# Side-chain replacements in a minibinder against a two-component response regulator

Target, an alphaproteobacterial two-component response regulator (possibly a single domain): MRGTEPEDLRILIVEDEFLIALELESSLLDAGYKVVGIAVTATEAVAMARAEQPNLAVMDIRLADRTDGVEAAIELFGMFGIRSIFASAHADEETRKRAAPARPIGWVQKPYSADALIRVIRDFCN

Starting minibinder, 93 residues: MSEEERRRLEGRLEELYAEKSKYYPKLHRIWVELQRLFRKIEELEAIGDEEAKELLEVYKEAYARVFKENKEWKKKAHPVMKEIKQIKAKLAQ

Backbone model:
Amino acid sequence: MRGTEPEDLRILIVEDEFLIALELESSLLDAGYKVVGIAVTATEAVAMARAEQPNLAVMDIRLADRTDGVEAAIELFGMFGIRSIFASAHADEETRKRAAPARPIGWVQKPYSADALIRVIRDFCN
Amino acid sequence: MSEEERRRLEGRLEELYAEKSKYYPKLHRIWVELQRLFRKIEELEAIGDEEAKELLEVYKEAYARVFKENKEWKKKAHPVMKEIKQIKAKLAQ
Repeated sequence: MRGTEPEDLRILIVEDEFLIALELESSLLDAGYKVVGIAVTATEAVAMARAEQPNLAVMDIRLADRTDGVEAAIELFGMFGIRSIFASAHADEETRKRAAPARPIGWVQKPYSADALIRVIRDFCN
Repeated sequence: MSEEERRRLEGRLEELYAEKSKYYPKLHRIWVELQRLFRKIEELEAIGDEEAKELLEVYKEAYARVFKENKEWKKKAHPVMKEIKQIKAKLAQ
């Protein structure tokens, strides 16, 4: 991801709250990134990753239907090499250890600003 | 900033919220419909027989149409959302 220009980054948003997802997409577009889609479950995230081939996921740990965002991120990395930035209300040590197989590139604590997320992306790409 | 400038920005913000209210319910209905269509596609893929394969194509086409509609409505919403954020940032100074 280093040296990647914003227009080369293809982001999958995995978020089950309509207003949060809509606002996040808008902010990422404003910053010059591409958003390939918004998935609300782990299953949908995998299907979109296969179809759209994103190179980064923004992953809410708590998803719809009690699906696990950590499990989804592990699957995305294992199947497609896609790494994730996690959004979590509580990212304690147990959660971070459980997420390690996904090789996350960063974490933002909910509630977070779009600027905080964009900073994590930019730090990774530069 | 001056009181006059603040009032002007607040008035513009009210206009933008009114514009936003024209499309947020539509975007939400589209969001719900996309989720419904995707779940139906998942069900049909799991069944996998010849009848399910025929229906799957119908639902995939419907999903593509609603996805395109979603994109068009987001094009309308995005500039409004952007200006709201810019004004709120100025008012917070």

The target site comprised a helical face running from F18 to D30, neighboring loop residues including I38 and V40, and a helical patch at T43, E44 and A47. Binder helix 1 faced it with Y24, L27, H28, W31, Q35, F38 and E42, and helix 2 with K74, H78, M81, K82 and K85.

All structures and effects on binding were computed, not measured, with each outcome reflecting how a predicted interface was rated. Each candidate was made from and compared with the template, the best design up to that point. Replaced residues always belong to the binder.

1. L27Q, F38G, R39N and H78F were combined. L27 had touched target F18 and L22, F38 target E44 and A47, and H78 target S26, L29 and D30; R39 had no steady partner. The calculation strongly disfavored the candidate, which could not be placed reliably. Lost hydrophobic packing was a plausible cause, although no replacement was isolated.

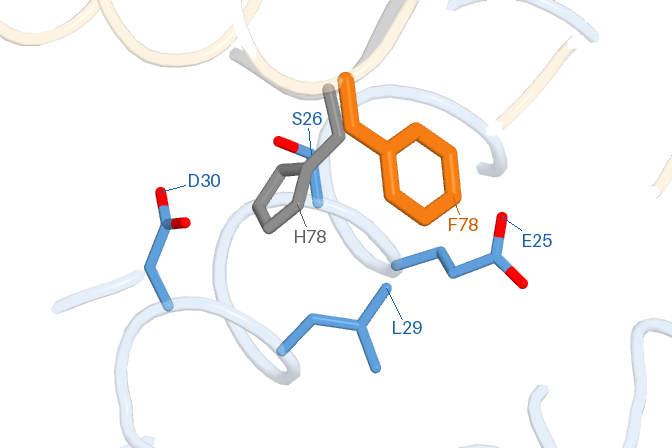
H78F overlaid on the template's pose near target E25, S26, L29 and D30, with the old side chain gray, the new orange and target residues blue. These views use one predicted model apiece and draw its polar contacts as dashes; a bond that most other predictions lack is treated as absent in the text.

2. L27M replaced the leucine lying against target F18 and L22. Predicted binding was reduced. Methionine reached the same residues, so the contacts did not explain the loss; branched, less flexible leucine may fit this hydrophobic patch better.

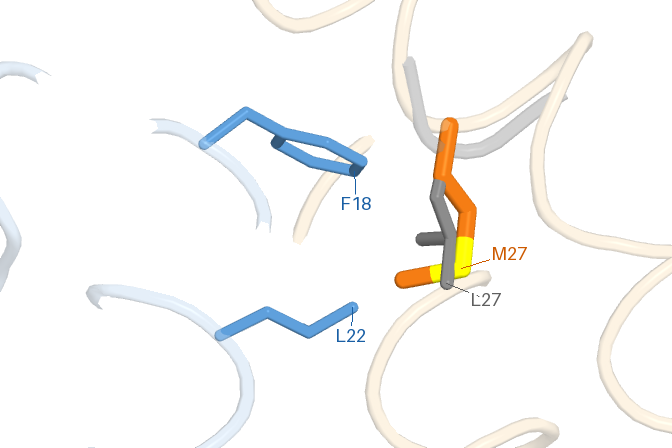
L27M with target F18 and L22.

3. K85N removed a lysine that hydrogen-bonded to target S26 and formed a salt bridge with target D30. The replacement was predicted to be deleterious, and the binding geometry became uncertain. Short, neutral asparagine presumably lacked the reach and charge this acidic region called for.

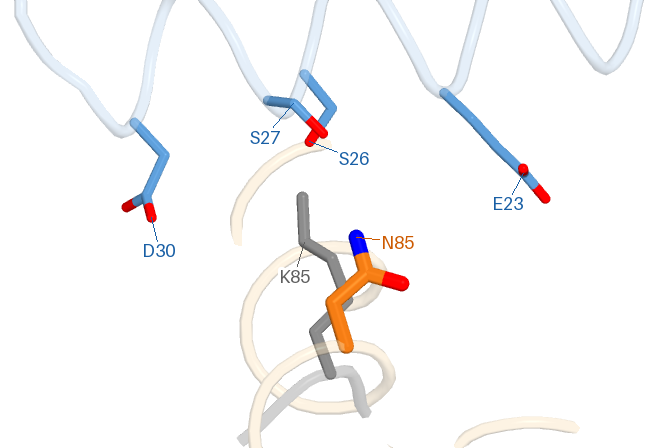
K85N with target E23, S26, S27 and D30.

4. F38R exchanged the ring resting on target E44 and A47 for a cationic side chain. The modelled interface deteriorated. Arginine gained a salt bridge to target E44 and a hydrogen bond to the target I38 backbone, but binder W31 lost target D16 and binder E42 lost target T43. The polar gains apparently did not repay the lost packing.

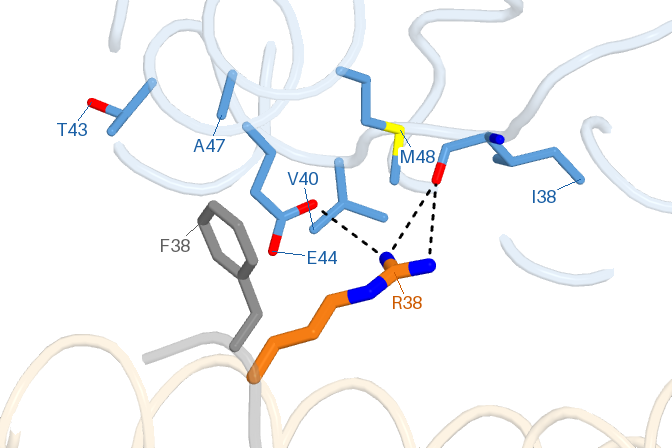
F38R with target I38, V40, T43, E44, A47 and M48.

5. This candidate carried F38L, R39I, Y63K and K85H. F38 had covered target E44 and A47, Y63 had grazed target E44 and M48, and K85 had engaged target S26 and D30; R39 lacked a regular contact. It came out far behind in the prediction, without a dependable pose. Losing both the ring at 38 and the charge at 85 may have contributed.

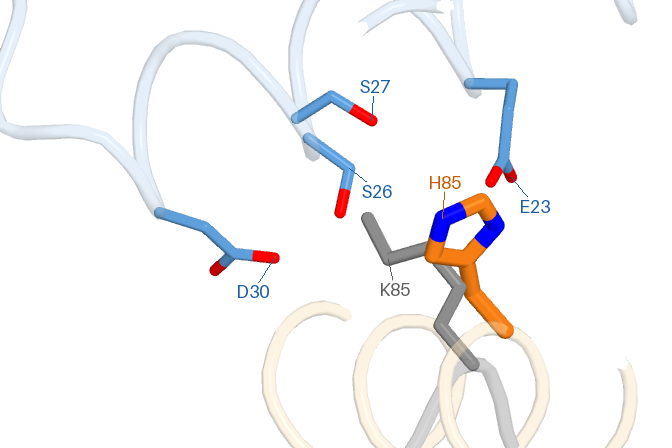
K85H overlaid on the template's pose near target E23, S26, S27 and D30.

6. H78F alone replaced the histidine that contacted target S26 and L29 and hydrogen-bonded to target D30. Predicted binding was improved, and this became the template. Phenylalanine gave up the hydrogen bond but spread across target L22, E25, S26 and L29, suggesting that nonpolar coverage between the two leucines mattered more. The accompanying replacements in candidate 1 had evidently masked this benefit.

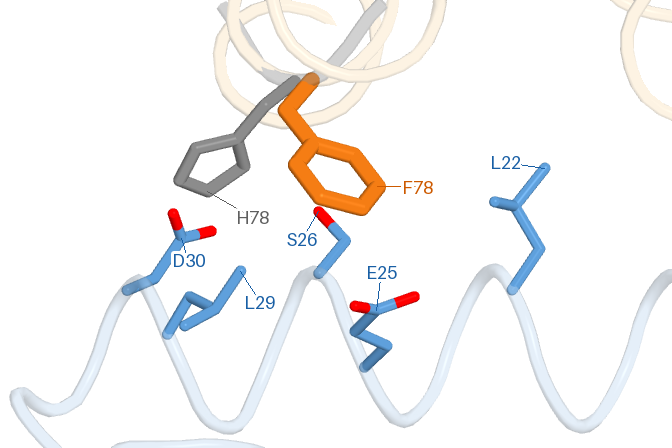
H78F with target L22, E25, S26, L29 and D30.

7. Y24L, L27T, W31H and F38N altered helix 1. Y24 had met target L19, L22 and E23; L27 target F18 and L22; W31 target D16, E17, F18 and V40; and F38 target T43, E44 and A47. Predicted binding fell sharply, and no clear arrangement emerged. Smaller, mostly more polar residues probably stripped away too much hydrophobic surface.

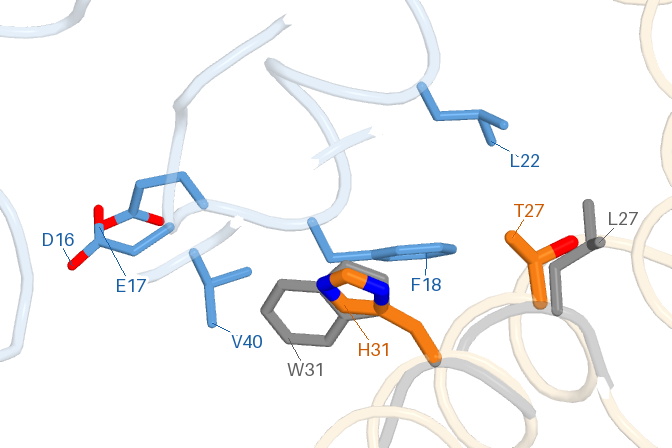
W31H and L27T overlaid on the template's pose near target D16, E17, F18, L22 and V40.

8. Y24N removed a tyrosine that lay on target L19 and L22 and hydrogen-bonded to target E23. The change was predicted to be neutral and was not kept. Asparagine only brushed target F18, L19 and L22, implying that the tyrosine's contacts offered little net benefit.

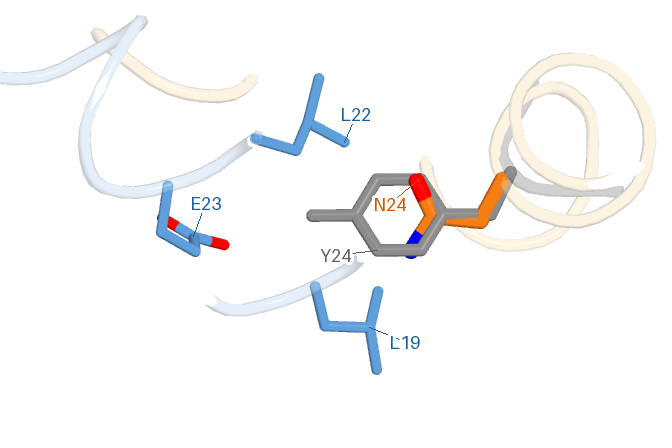
Y24N with target L19, L22 and E23.

9. Q35R lengthened a helix 1 side chain that touched target V40. The calculation favored it, and it was carried forward. Arginine retained that contact and added a salt bridge to target E44, the likely source of the gain. Unlike F38R, it reached this glutamate without sacrificing an aromatic ring.

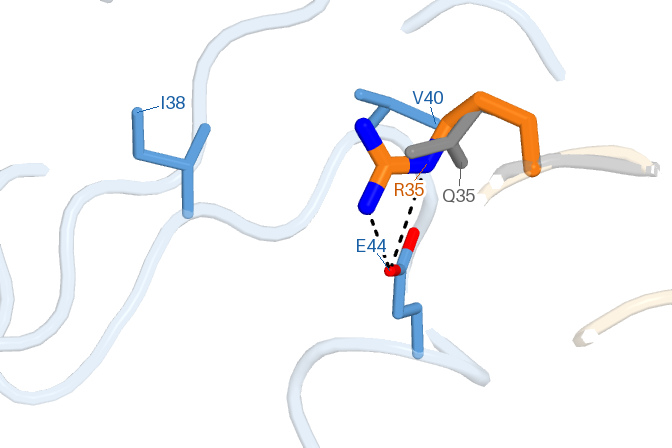
Q35R with target I38, V40 and E44.

10. K85R replaced the lysine that now hydrogen-bonded to target S26 and S27 and paired with target D30. Predicted binding was essentially unchanged, and the template stood. Arginine formed salt bridges with target E23 and D30, but binder F38 lost target T43, perhaps offsetting the extra pairing.

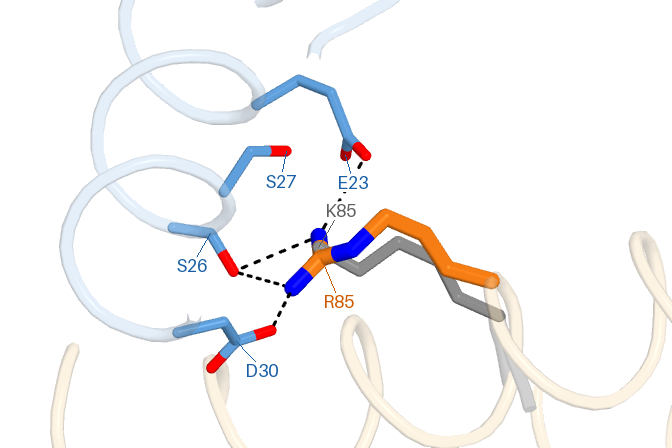
K85R with target E23, S26, S27 and D30.

11. F78H restored histidine where phenylalanine had covered target L22, E25, S26 and L29. The reversion was disfavored by the calculation. Histidine hydrogen-bonded to the target's D30 and S26 backbone but relinquished its L22 and E25, while binder K85 lost its bond to target S27. Packing again appeared to outweigh hydrogen bonding here.

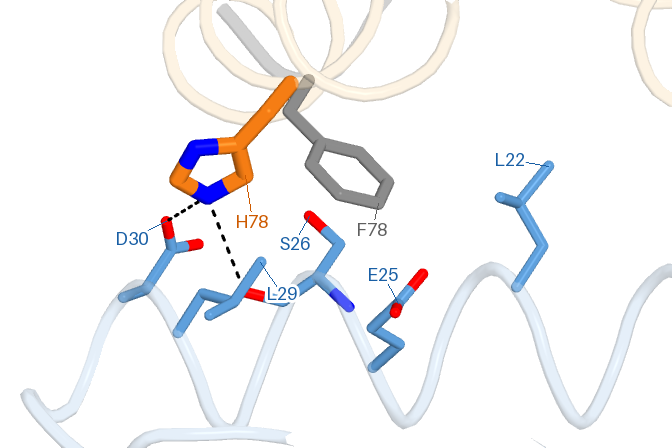
F78H with target L22, E25, S26, L29 and D30.

12. L27M, R35Q, F67Y and F78N were introduced together. L27 had contacted target F18 and L22, R35 target V40 and E44, and F78 the target helix between L22 and L29; F67 had only skimmed target V36. The modelled interface deteriorated severely, leaving the placement unresolved. This agreed with the separate comparisons favoring L27, R35 and F78; the effect of F67Y was unknown.

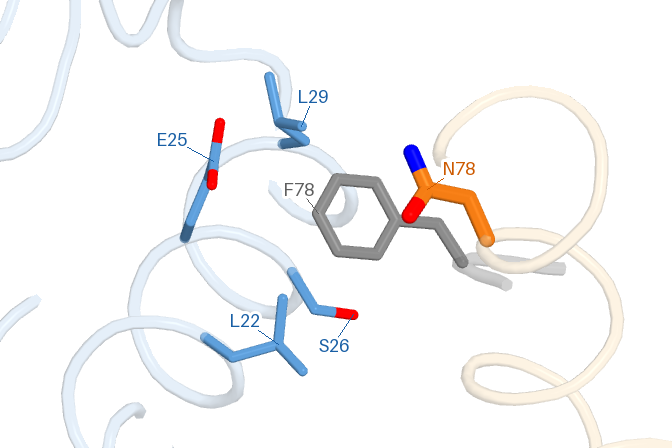
F78N overlaid on the template's pose near target L22, E25, S26 and L29.

13. L56A shortened a helix 2 residue with no persistent target contact. The candidate came out about level in the prediction and was not adopted. Alanine likewise found no partner, as expected outside the interface.

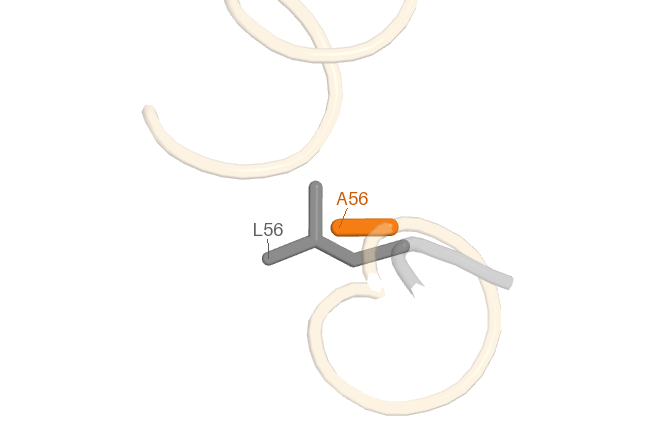
L56A, with no target residue close enough to be drawn.

14. Y24L, K26I, L56A and K85R were combined. Y24 had engaged target L19, L22 and E23, and K85 target S26, S27 and D30; binder K26 and L56 had no steady partners. The modelled interface improved, and all four entered the template. L24 lay against target F18 and L19, while I26 and A56 remained unengaged. R85 formed salt bridges with target E23 and D30 and hydrogen bonds with target S26, including its backbone. Since K85R and L56A had each been neutral alone and the other two were never isolated, no single replacement could be credited.

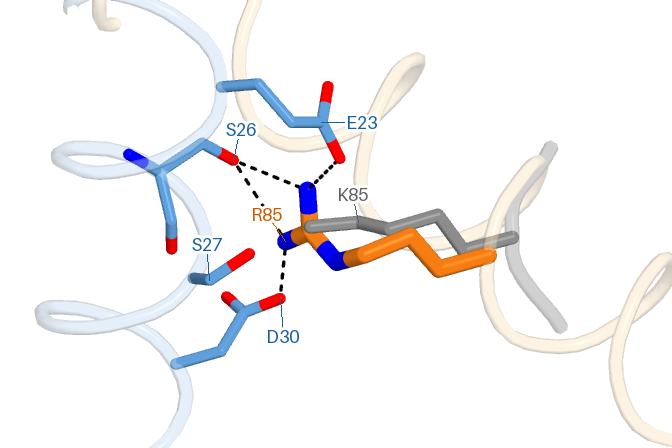
K85R in the combined candidate, with target E23, S26, S27 and D30.

15. E42A truncated the glutamate touching target T43. The calculation was largely indifferent, so glutamate stayed. Alanine made no lasting contact, suggesting that this peripheral interaction contributed little.

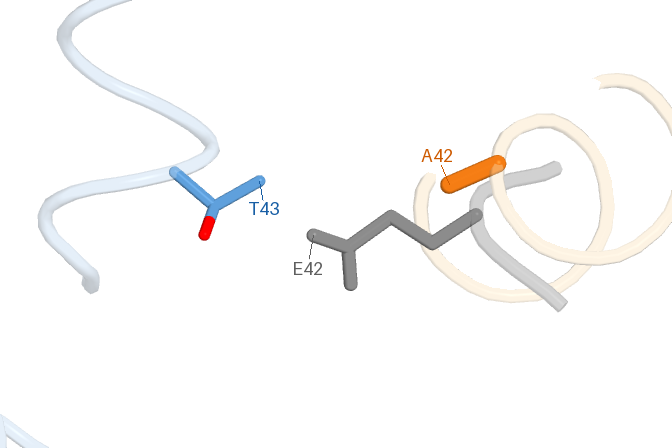
E42A with target T43.

16. This candidate contained W31Y, E42H, F78L and M81V. W31 had spanned target D16, E17, F18, A21, I38 and V40, and E42 had touched target T43. F78 and M81 together had covered target L22, E23, E25, S26 and L29. The set was predicted to be strongly deleterious and gave no trustworthy pose. Smaller side chains at 31, 78 and 81 may have left gaps despite remaining aromatic or nonpolar.

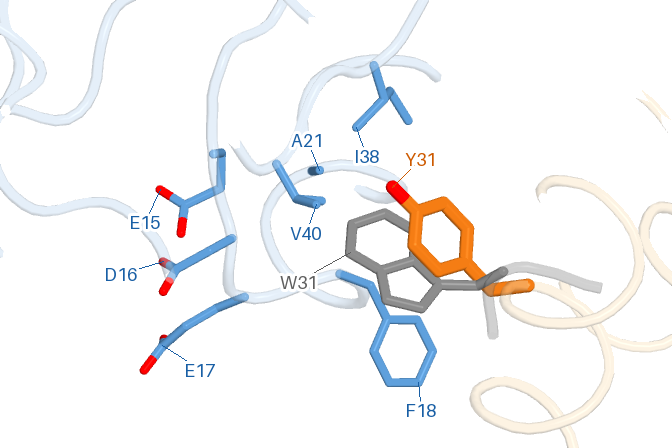
W31Y with target E15, D16, E17, F18, A21, I38 and V40.

17. K74I replaced the lysine that lay along target E25 and formed a salt bridge with it. Predicted binding was greatly reduced, and the binder could not be positioned with confidence. Short, uncharged isoleucine cannot pair with a carboxylate, so this salt bridge probably served as an anchor.

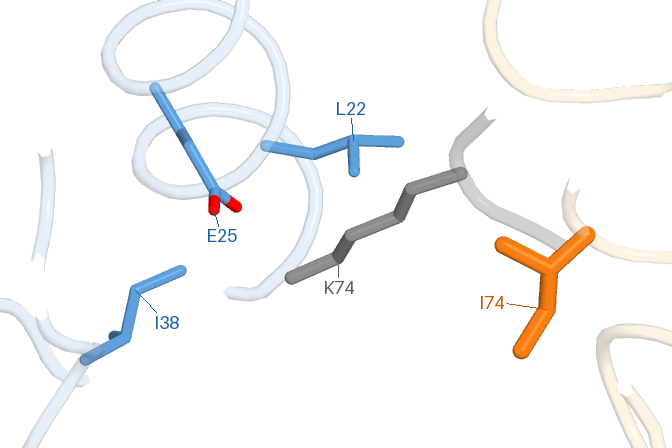
K74I overlaid on the template's pose near target L22, E25 and I38.

18. R35K, E42P, K74L and R85E were made together. R35 had paired with target E44, K74 with target E25, and R85 with target E23 and D30, while E42 had touched target T43. The candidate was heavily disfavored by the calculation, and its contacts could not be assigned. Lost charge at 74, repulsion at 85 and a helix-distorting proline were all plausible contributors.

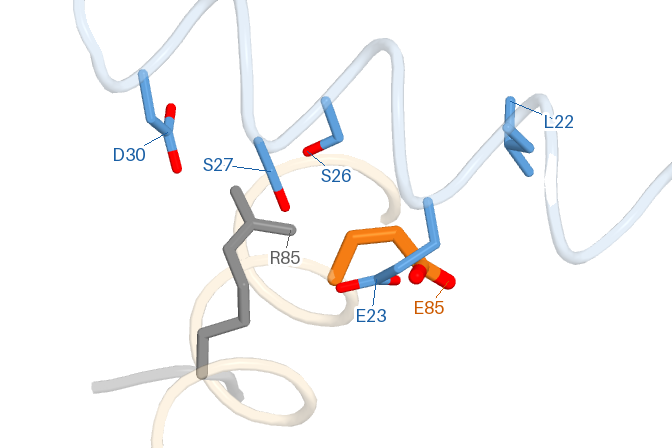
R85E overlaid on the template's pose near target L22, E23, S26, S27 and D30.

Candidate 14 was the best overall. Carrying Y24L, K26I, Q35R, L56A, H78F and K85R, it came out far ahead of the start in the prediction, with a confidently modelled interface.

Final sequence: MSEEERRRLEGRLEELYAEKSKYLPILHRIWVELRRLFRKIEELEAIGDEEAKELAEVYKEAYARVFKENKEWKKKAFPVMKEIRQIKAKLAQ

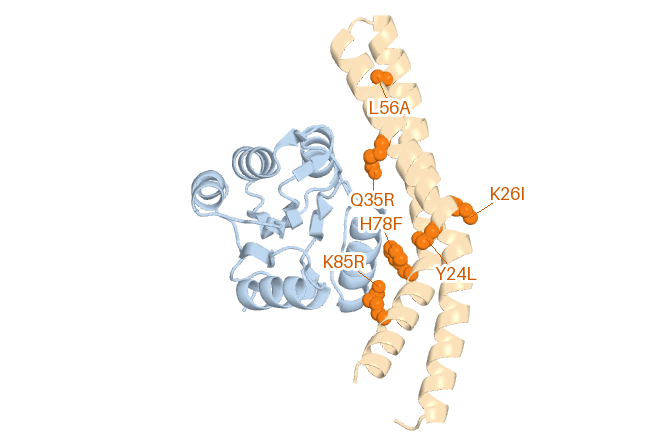
The final complex, with the target pale blue, the binder pale orange and side chains differing from the start as orange spheres.

For this target, the predictions favored broad hydrophobic packing supported by positive charges. On helix 1, this meant leucine at 27 against target F18 and L22, and phenylalanine at 38 over target T43, E44 and A47. Binder W31 spanned target F18 and the adjacent loops, although it was never varied alone. On helix 2, phenylalanine at 78, beside M81, covered the target helix between L22 and L29. Long cationic side chains suited the target's acids: arginine at 35 for E44, lysine at 74 for E25, and lysine or arginine at 85 for D30. Binder positions 24, 42 and 56 tolerated smaller residues. The predictions argued against removing the charge at 74 or 85, using methionine at 27, trading the rings at 38 or 78 for polar contacts, and shrinking several packing residues at once.